Mutating a minibinder against a GIY-YIG domain-containing protein

Target, a GIY-YIG domain-containing protein: MQVIYKITYPNGKIYIGQDRTDSINYFGSANNDLIEKDFTKDQKRDFTIRKEIIWESETSSIEELNQMETMFIEKLRSNDPNIGYNRRPKLKYTQKH

Starting minibinder, 89 residues: SIEEIEEELALKAANKLQEILESLGYNPVGSQDVYDIVDKAMEGKLSKKVVEKWGKKNLKGNPKLIEAAYNFLKEFAKRYKELMKILKQ

Folding the sequences together gives this model.
Amino acid sequence: MQVIYKITYPNGKIYIGQDRTDSINYFGSANNDLIEKDFTKDQKRDFTIRKEIIWESETSSIEELNQMETMFIEKLRSNDPNIGYNRRPKLKYTQKH
Amino acid sequence: SIEEIEEELALKAANKLQEILESLGYNPVGSQDVYDIVDKAMEGKLSKKVVEKWGKKNLKGNPKLIEAAYNFLKEFAKRYKELMKILKQ
Repeated sequence: MQVIYKITYPNGKIYIGQDRTDSINYFGSANNDLIEKDFTKDQKRDFTIRKEIIWESETSSIEELNQMETMFIEKLRSNDPNIGYNRRPKLKYTQKH
Repeated sequence: SIEEIEEELALKAANKLQEILESLGYNPVGSQDVYDIVDKAMEGKLSKKVVEKWGKKNLKGNPKLIEAAYNFLKEFAKRYKELMKILKQ
């Protein structure tokens, strides 16, 4: 079963990912340098995240799963560095920050 | 625009690399993990050492998967560089 999931971090930022495994414990590339920079060592000692499955399919191709992931990233704006941690797709428009 | 072309090429390369890896095994690699190494190829920072480091984290150090990823990314980087030279004329 393939899923698109959303992770919400303690600072309220989000990450949209895909999971092609059978493991509920899969988090993909949610743990990257950008996330590491946003939290102190003390905050990481007591680190609560929320993982939600926001879409699922038993029959998606890699291409279909990537298209759905992109759609959710754009809808939820998780590729805006003020909102989330997704690197791509890159924002096409200038976002004020 | 050139930026739109670069984005489209990155997405297609990521999709193709995921397909190659999936065809060779059961290593679950998400699209965002693949963008890290595709970006290195596009930035001219690709090397066997860089792909090996990426593969230790993302491919569980599997040497067959790492070699396949490197071969694809090396060819992609070459073609990408050639295309960008043409578009910047």

The site combined a target helix bearing Ile62, Asn66 and Glu69, nearby strands, and loops bearing Arg20, Tyr26, Ser29, Arg87 and Arg88. The binder met it with its first two helices and their connecting loop. All structures and binding outcomes here were computed, not measured.

1. S31R replaced a serine in binder helix 2 that hydrogen-bonded to target Glu69. Predicted affinity was about the same, so the starting sequence remained the working design. The arginine formed a salt bridge with Glu69 and hydrogen bonds to target Thr70 and the Asn66 backbone, but packing lost elsewhere may have offset these gains.

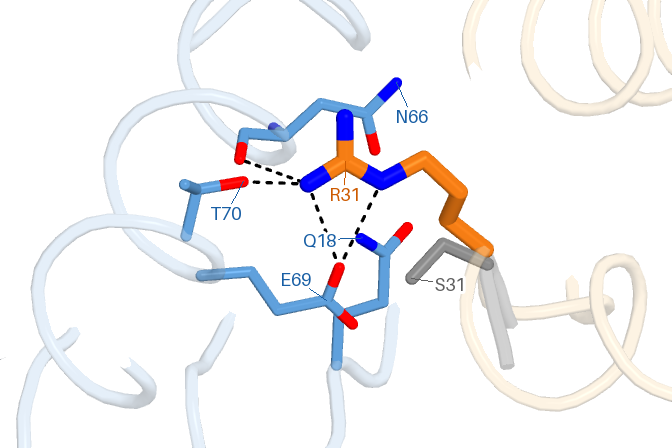
S31R with target Asn66, Glu69 and Thr70; the old side chain is gray, the new one orange and target residues blue. The close-ups each come from a single predicted structure, whose polar contacts are dashed; the text follows the consensus of the predictions, so the two can differ.

2. D39L removed a helix 2 aspartate that formed a salt bridge with target Arg88. The calculation strongly disfavored it. No reliable pose emerged, so new contacts could not be read, but the charge pair was probably an important anchor.

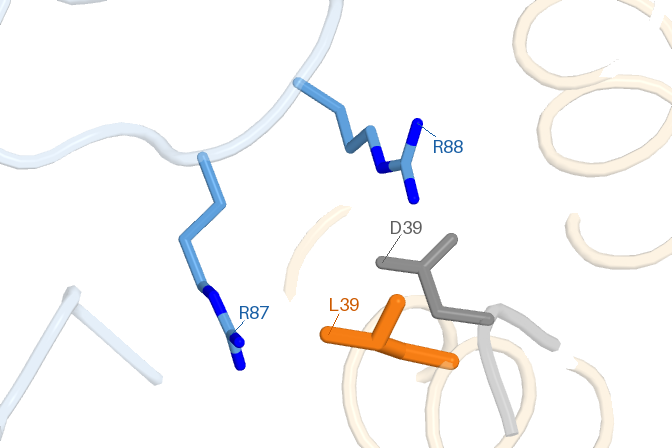
D39L with target Arg87 and Arg88.

3. Q18M changed a helix 1 glutamine that hydrogen-bonded to the target's Gln18 and Asn66 and lay against its Ile62. Predicted affinity was higher, and this became the working design. Methionine kept the Ile62 contact without those hydrogen bonds, while binder Gly30 and Gln32 gained backbone bonds to target Ser29. A flexible nonpolar chain plausibly suited the isoleucine better.

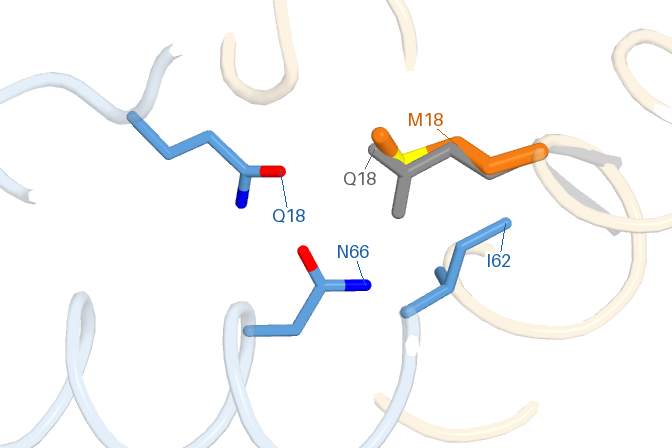
Q18M with target Gln18, Ile62 and Asn66.

4. E7F put a ring in place of the helix 1 glutamate paired with target Arg88. Predicted affinity was lower. Phenylalanine rested against target Thr70, Pro89 and Tyr93, apparently too little to repay the loss of the salt bridge and the recently gained Ser29 contacts.

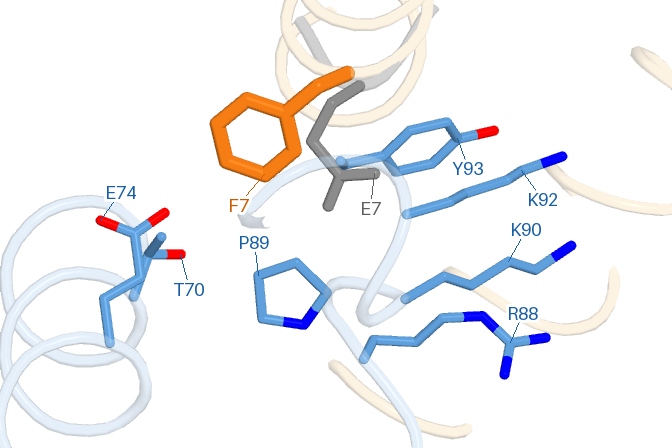
E7F with target Thr70, Arg88, Pro89 and Tyr93.

5. E7V/D39K replaced both binder acids that bridged to target Arg88. Predicted affinity was far lower, and the binder could not be placed with confidence. Removing both negative charges and adding a positive one near the arginine was the likely cause, though neither mutation was tested alone.

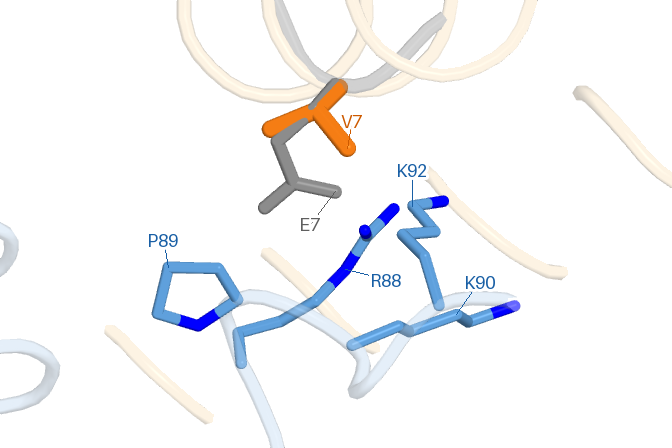
E7V, laid onto the earlier design's pose, with target Arg88 and Pro89.

6. E7Y exchanged binder Glu7, a salt-bridge partner of target Arg88, for tyrosine. The variant was disfavored by the calculation. Tyrosine hydrogen-bonded to target Glu74 and contacted Pro89 and Tyr93, but binder Gly30 and Gln32 let go of target Ser29. In this design, the new bond seemed not to make up for the losses.

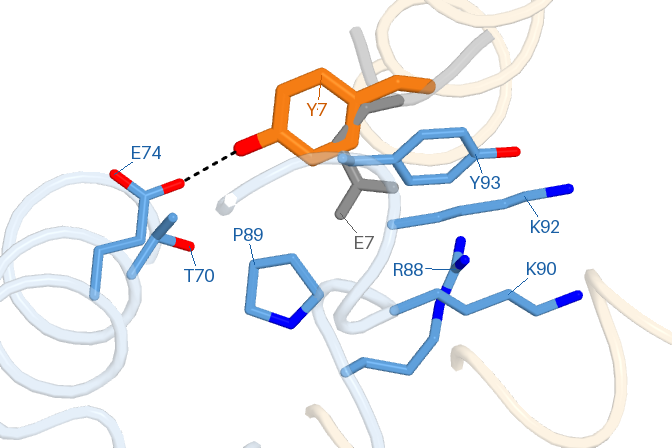
E7Y with target Glu74, Arg88, Pro89 and Tyr93.

7. E19W enlarged a helix 1 residue that lay against target Ile62. Predicted affinity hardly moved, and the mutation was not kept. Tryptophan only grazed Ile62, suggesting that its large ring found little surface to cover.

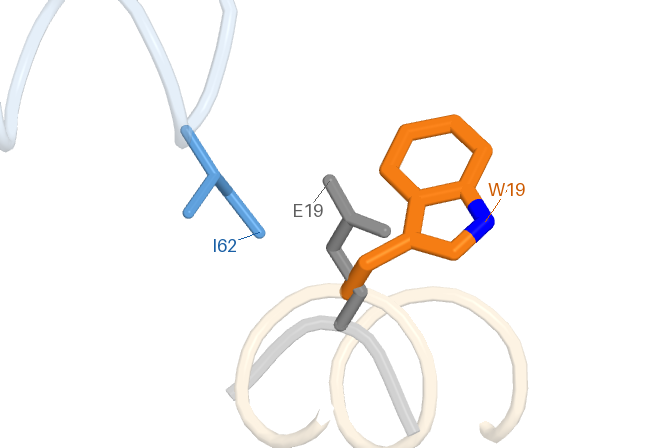
E19W with target Ile62.

8. V29K altered a binder loop residue whose backbone hydrogen-bonded to target Tyr26. The calculation disfavored the change. Lysine kept that bond and leaned on target Thr21 and Tyr26, but binder Pro28, Gly30 and Gln32 lost backbone bonds to Tyr26 or Ser29. Accommodating it may have shifted the loop.

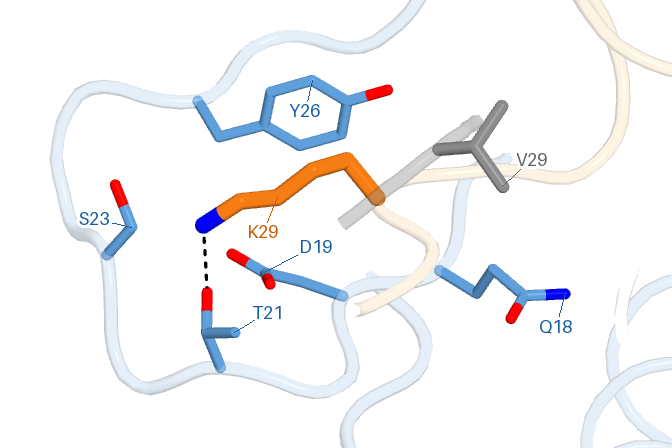
V29K, with the old binder laid onto the new pose, beside target Thr21 and Tyr26.

9. N15T replaced a helix 1 asparagine that touched and hydrogen-bonded to target Asn66. The calculation favored it, and it joined Q18M in the working design. Threonine preserved the bond and added packing against target Ile62 and Glu63, while binder Glu7 gained a bond to the target's Lys90 backbone. Offering both a hydroxyl and a methyl group probably suited this partly polar surface.

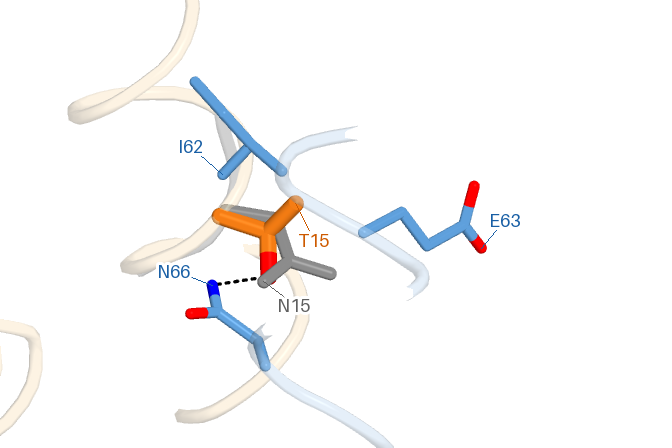
N15T with target Ile62, Glu63 and Asn66.

10. E22L/Y35Q changed binder Glu22, which lay against target Ile62, and binder Tyr35, which lay against target Arg88. Predicted affinity was lower. Both new side chains kept those partners, but the binder loop lost backbone bonds to target Arg20 and Tyr26. Losing an acid near Arg20 or a ring against Arg88 could each have mattered.

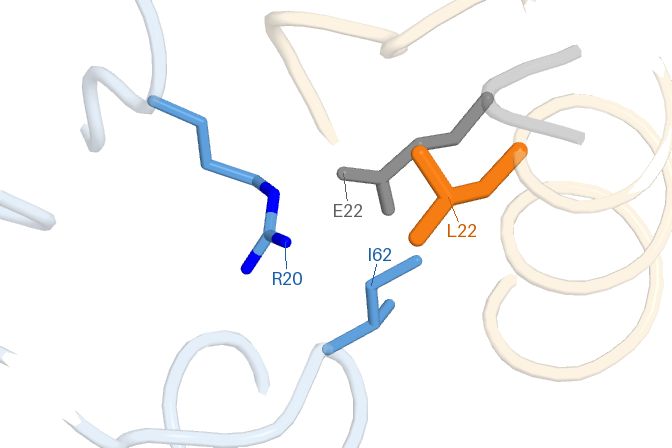
E22L with target Arg20 and Ile62.

11. E19I/E22M substituted nonpolar residues for two helix 1 glutamates that touched target Ile62. The pair was disfavored by the calculation. Binder Ile19 still met Ile62, while Met22 only brushed target Arg20. As in the previous variant, removing negative charge near Arg20 may have hurt, but that effect was not isolated.

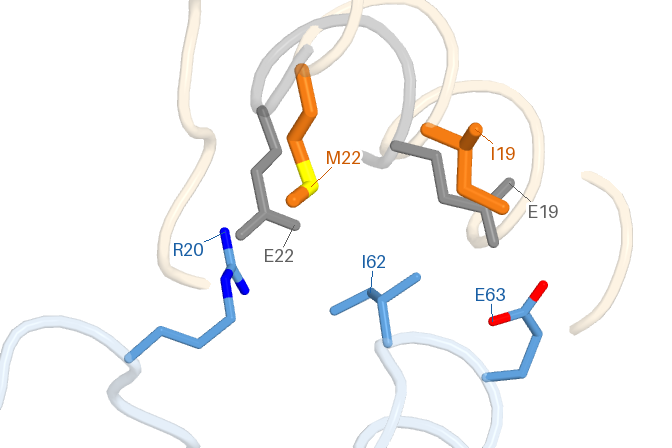
E19I/E22M with target Arg20, Ile62 and Glu63.

12. D33K reversed the charge of a helix 2 residue that hydrogen-bonded to target Ser29 through both side chain and backbone. Predicted affinity was essentially unchanged, and Asp33 stayed. Lysine still touched Ser29 without either bond, which suggested that they were dispensable.

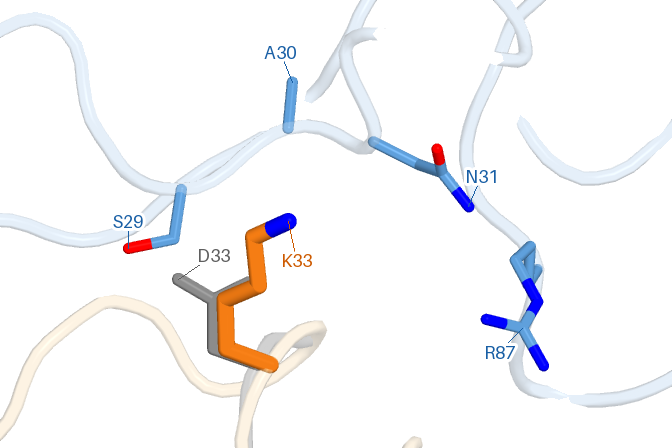
D33K with target Ser29 and Arg87.

13. E7Y was applied to the design carrying Thr15, where binder Glu7 paired with target Arg88, touched Pro89 and bonded to the Lys90 backbone. Predicted affinity came out lower. Tyrosine contacted target Thr70, Pro89 and Tyr93 and bonded to Glu74, seemingly a poor trade here for the glutamate's polar links. Binder Asp33 also lost some contact with target Ser29.

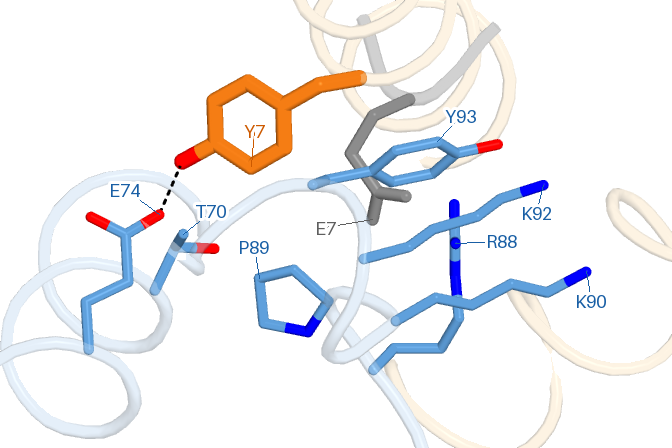
E7Y with target Glu74, Arg88, Pro89, Lys90 and Tyr93.

14. L11F/P28G changed a helix 1 leucine that scarcely reached target Asn66 and Thr70, and a loop proline whose backbone bonded to target Tyr26. Predicted affinity was higher, and both mutations entered the working design. Binder Phe11 settled against target Asn66 and Gln67, Gly28 made only glancing contact, and binder Gln32 gained a hydrogen bond to target Asn86. The ring may have filled a gap, or glycine may have relaxed the loop; their contributions could not be separated.

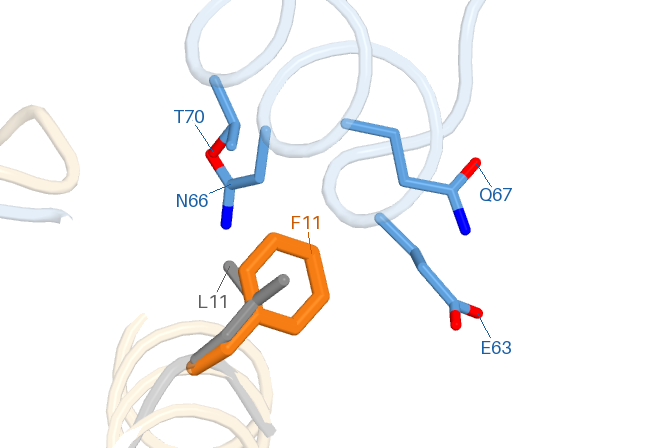
L11F with target Asn66, Gln67 and Thr70.

15. E3D shortened an acid near the start of helix 1 that rested on target Tyr93. The calculation showed no clear preference, so Glu3 remained. Aspartate made no consistent target contact, implying that this peripheral packing contributed little.

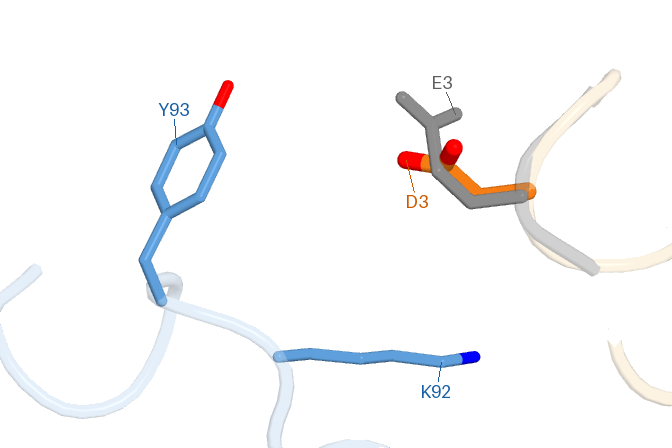
E3D with target Lys92 and Tyr93.

16. E7Y was made with Phe11 and Gly28 in place, where binder Glu7 still engaged target Arg88, Pro89 and Lys90. Predicted affinity stayed about level, and the glutamate was retained. Tyrosine lay against target Pro89 and Tyr93, while binder Thr15 regained contact with target Ile62, and binder Gln32 and Asp33 bonded to target Arg87. These gains may have compensated, though the contacts did not fully explain the difference from earlier tyrosine variants.

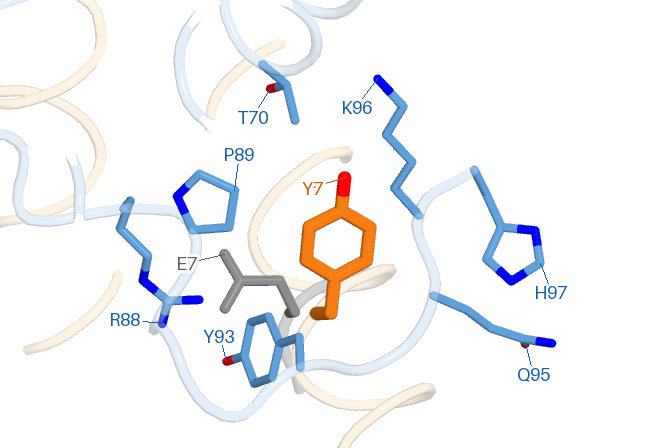
E7Y with target Arg88, Pro89 and Tyr93.

17. E4H replaced a helix 1 glutamate in marginal contact with target Tyr93. It was neither favored nor disfavored by the calculation and was not carried forward. Histidine only skimmed target Lys92, consistent with a position at the edge of the interface.

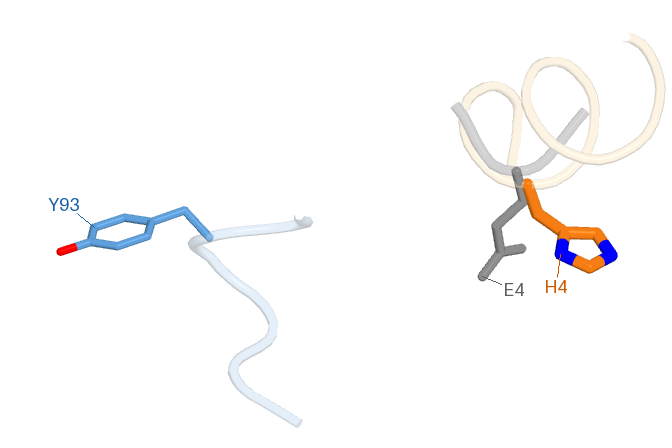
E4H with target Tyr93.

18. V29M changed the binder loop valine, whose backbone now bonded to target Arg20. Predicted affinity was similar, leaving the working design as it was. Methionine lost that bond and lightly touched target Tyr26, but new backbone bonds from binder Gly30 to target Ser29 and binder Gln32 to target Arg87 may have balanced the loss.

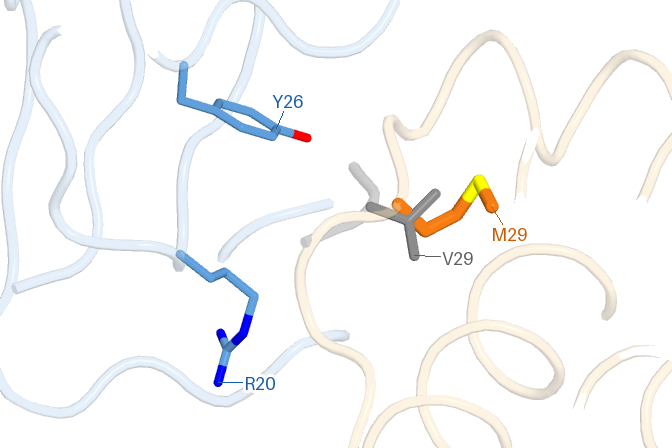
V29M with target Arg20 and Tyr26.

The best design was variant 14, carrying L11F/N15T/Q18M/P28G. Its predicted affinity was far higher than that of the starting design, and its interface was modelled with confidence.

Final sequence: SIEEIEEELAFKAATKLMEILESLGYNGVGSQDVYDIVDKAMEGKLSKKVVEKWGKKNLKGNPKLIEAAYNFLKEFAKRYKELMKILKQ

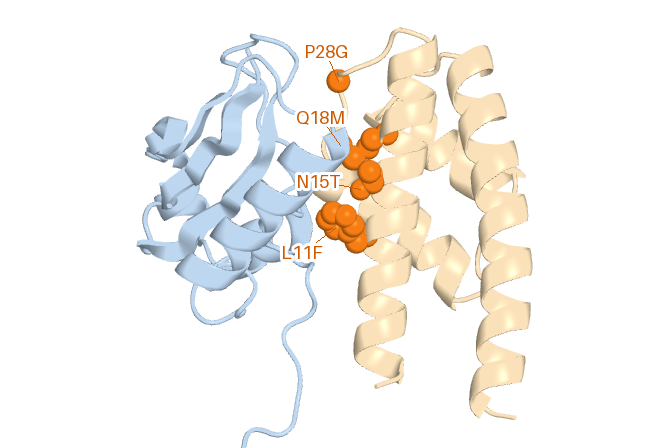
The final complex, with the target pale blue, the binder pale orange and side chains that differ from the start as orange spheres.

Against this target, the predictions favor acidic side chains facing the basic loop: binder Glu7 and Asp39 at target Arg88, accompanied in the model by the untested Asp36 at Arg87. Along the target helix they favor more nonpolar packing, with binder Met18 against Ile62 and Thr15 keeping a hydrogen bond to Asn66. Phe11 on that face and Gly28 in the loop are supported only as a pair. Binder Glu22 at target Arg20, Tyr35 against Arg88, and Gln32 bonded to Asn86 and the adjoining backbone complete the main modelled contacts.

The predictions argue most strongly against giving up Asp39. They also disfavor lysine at binder position 29 and the paired mutations that made position 22 nonpolar, while aromatic rings at position 7 at best matched glutamate. The substitutions tried at binder positions 3, 4, 31 and 33, and tryptophan at 19, were tolerated but brought no predicted gain.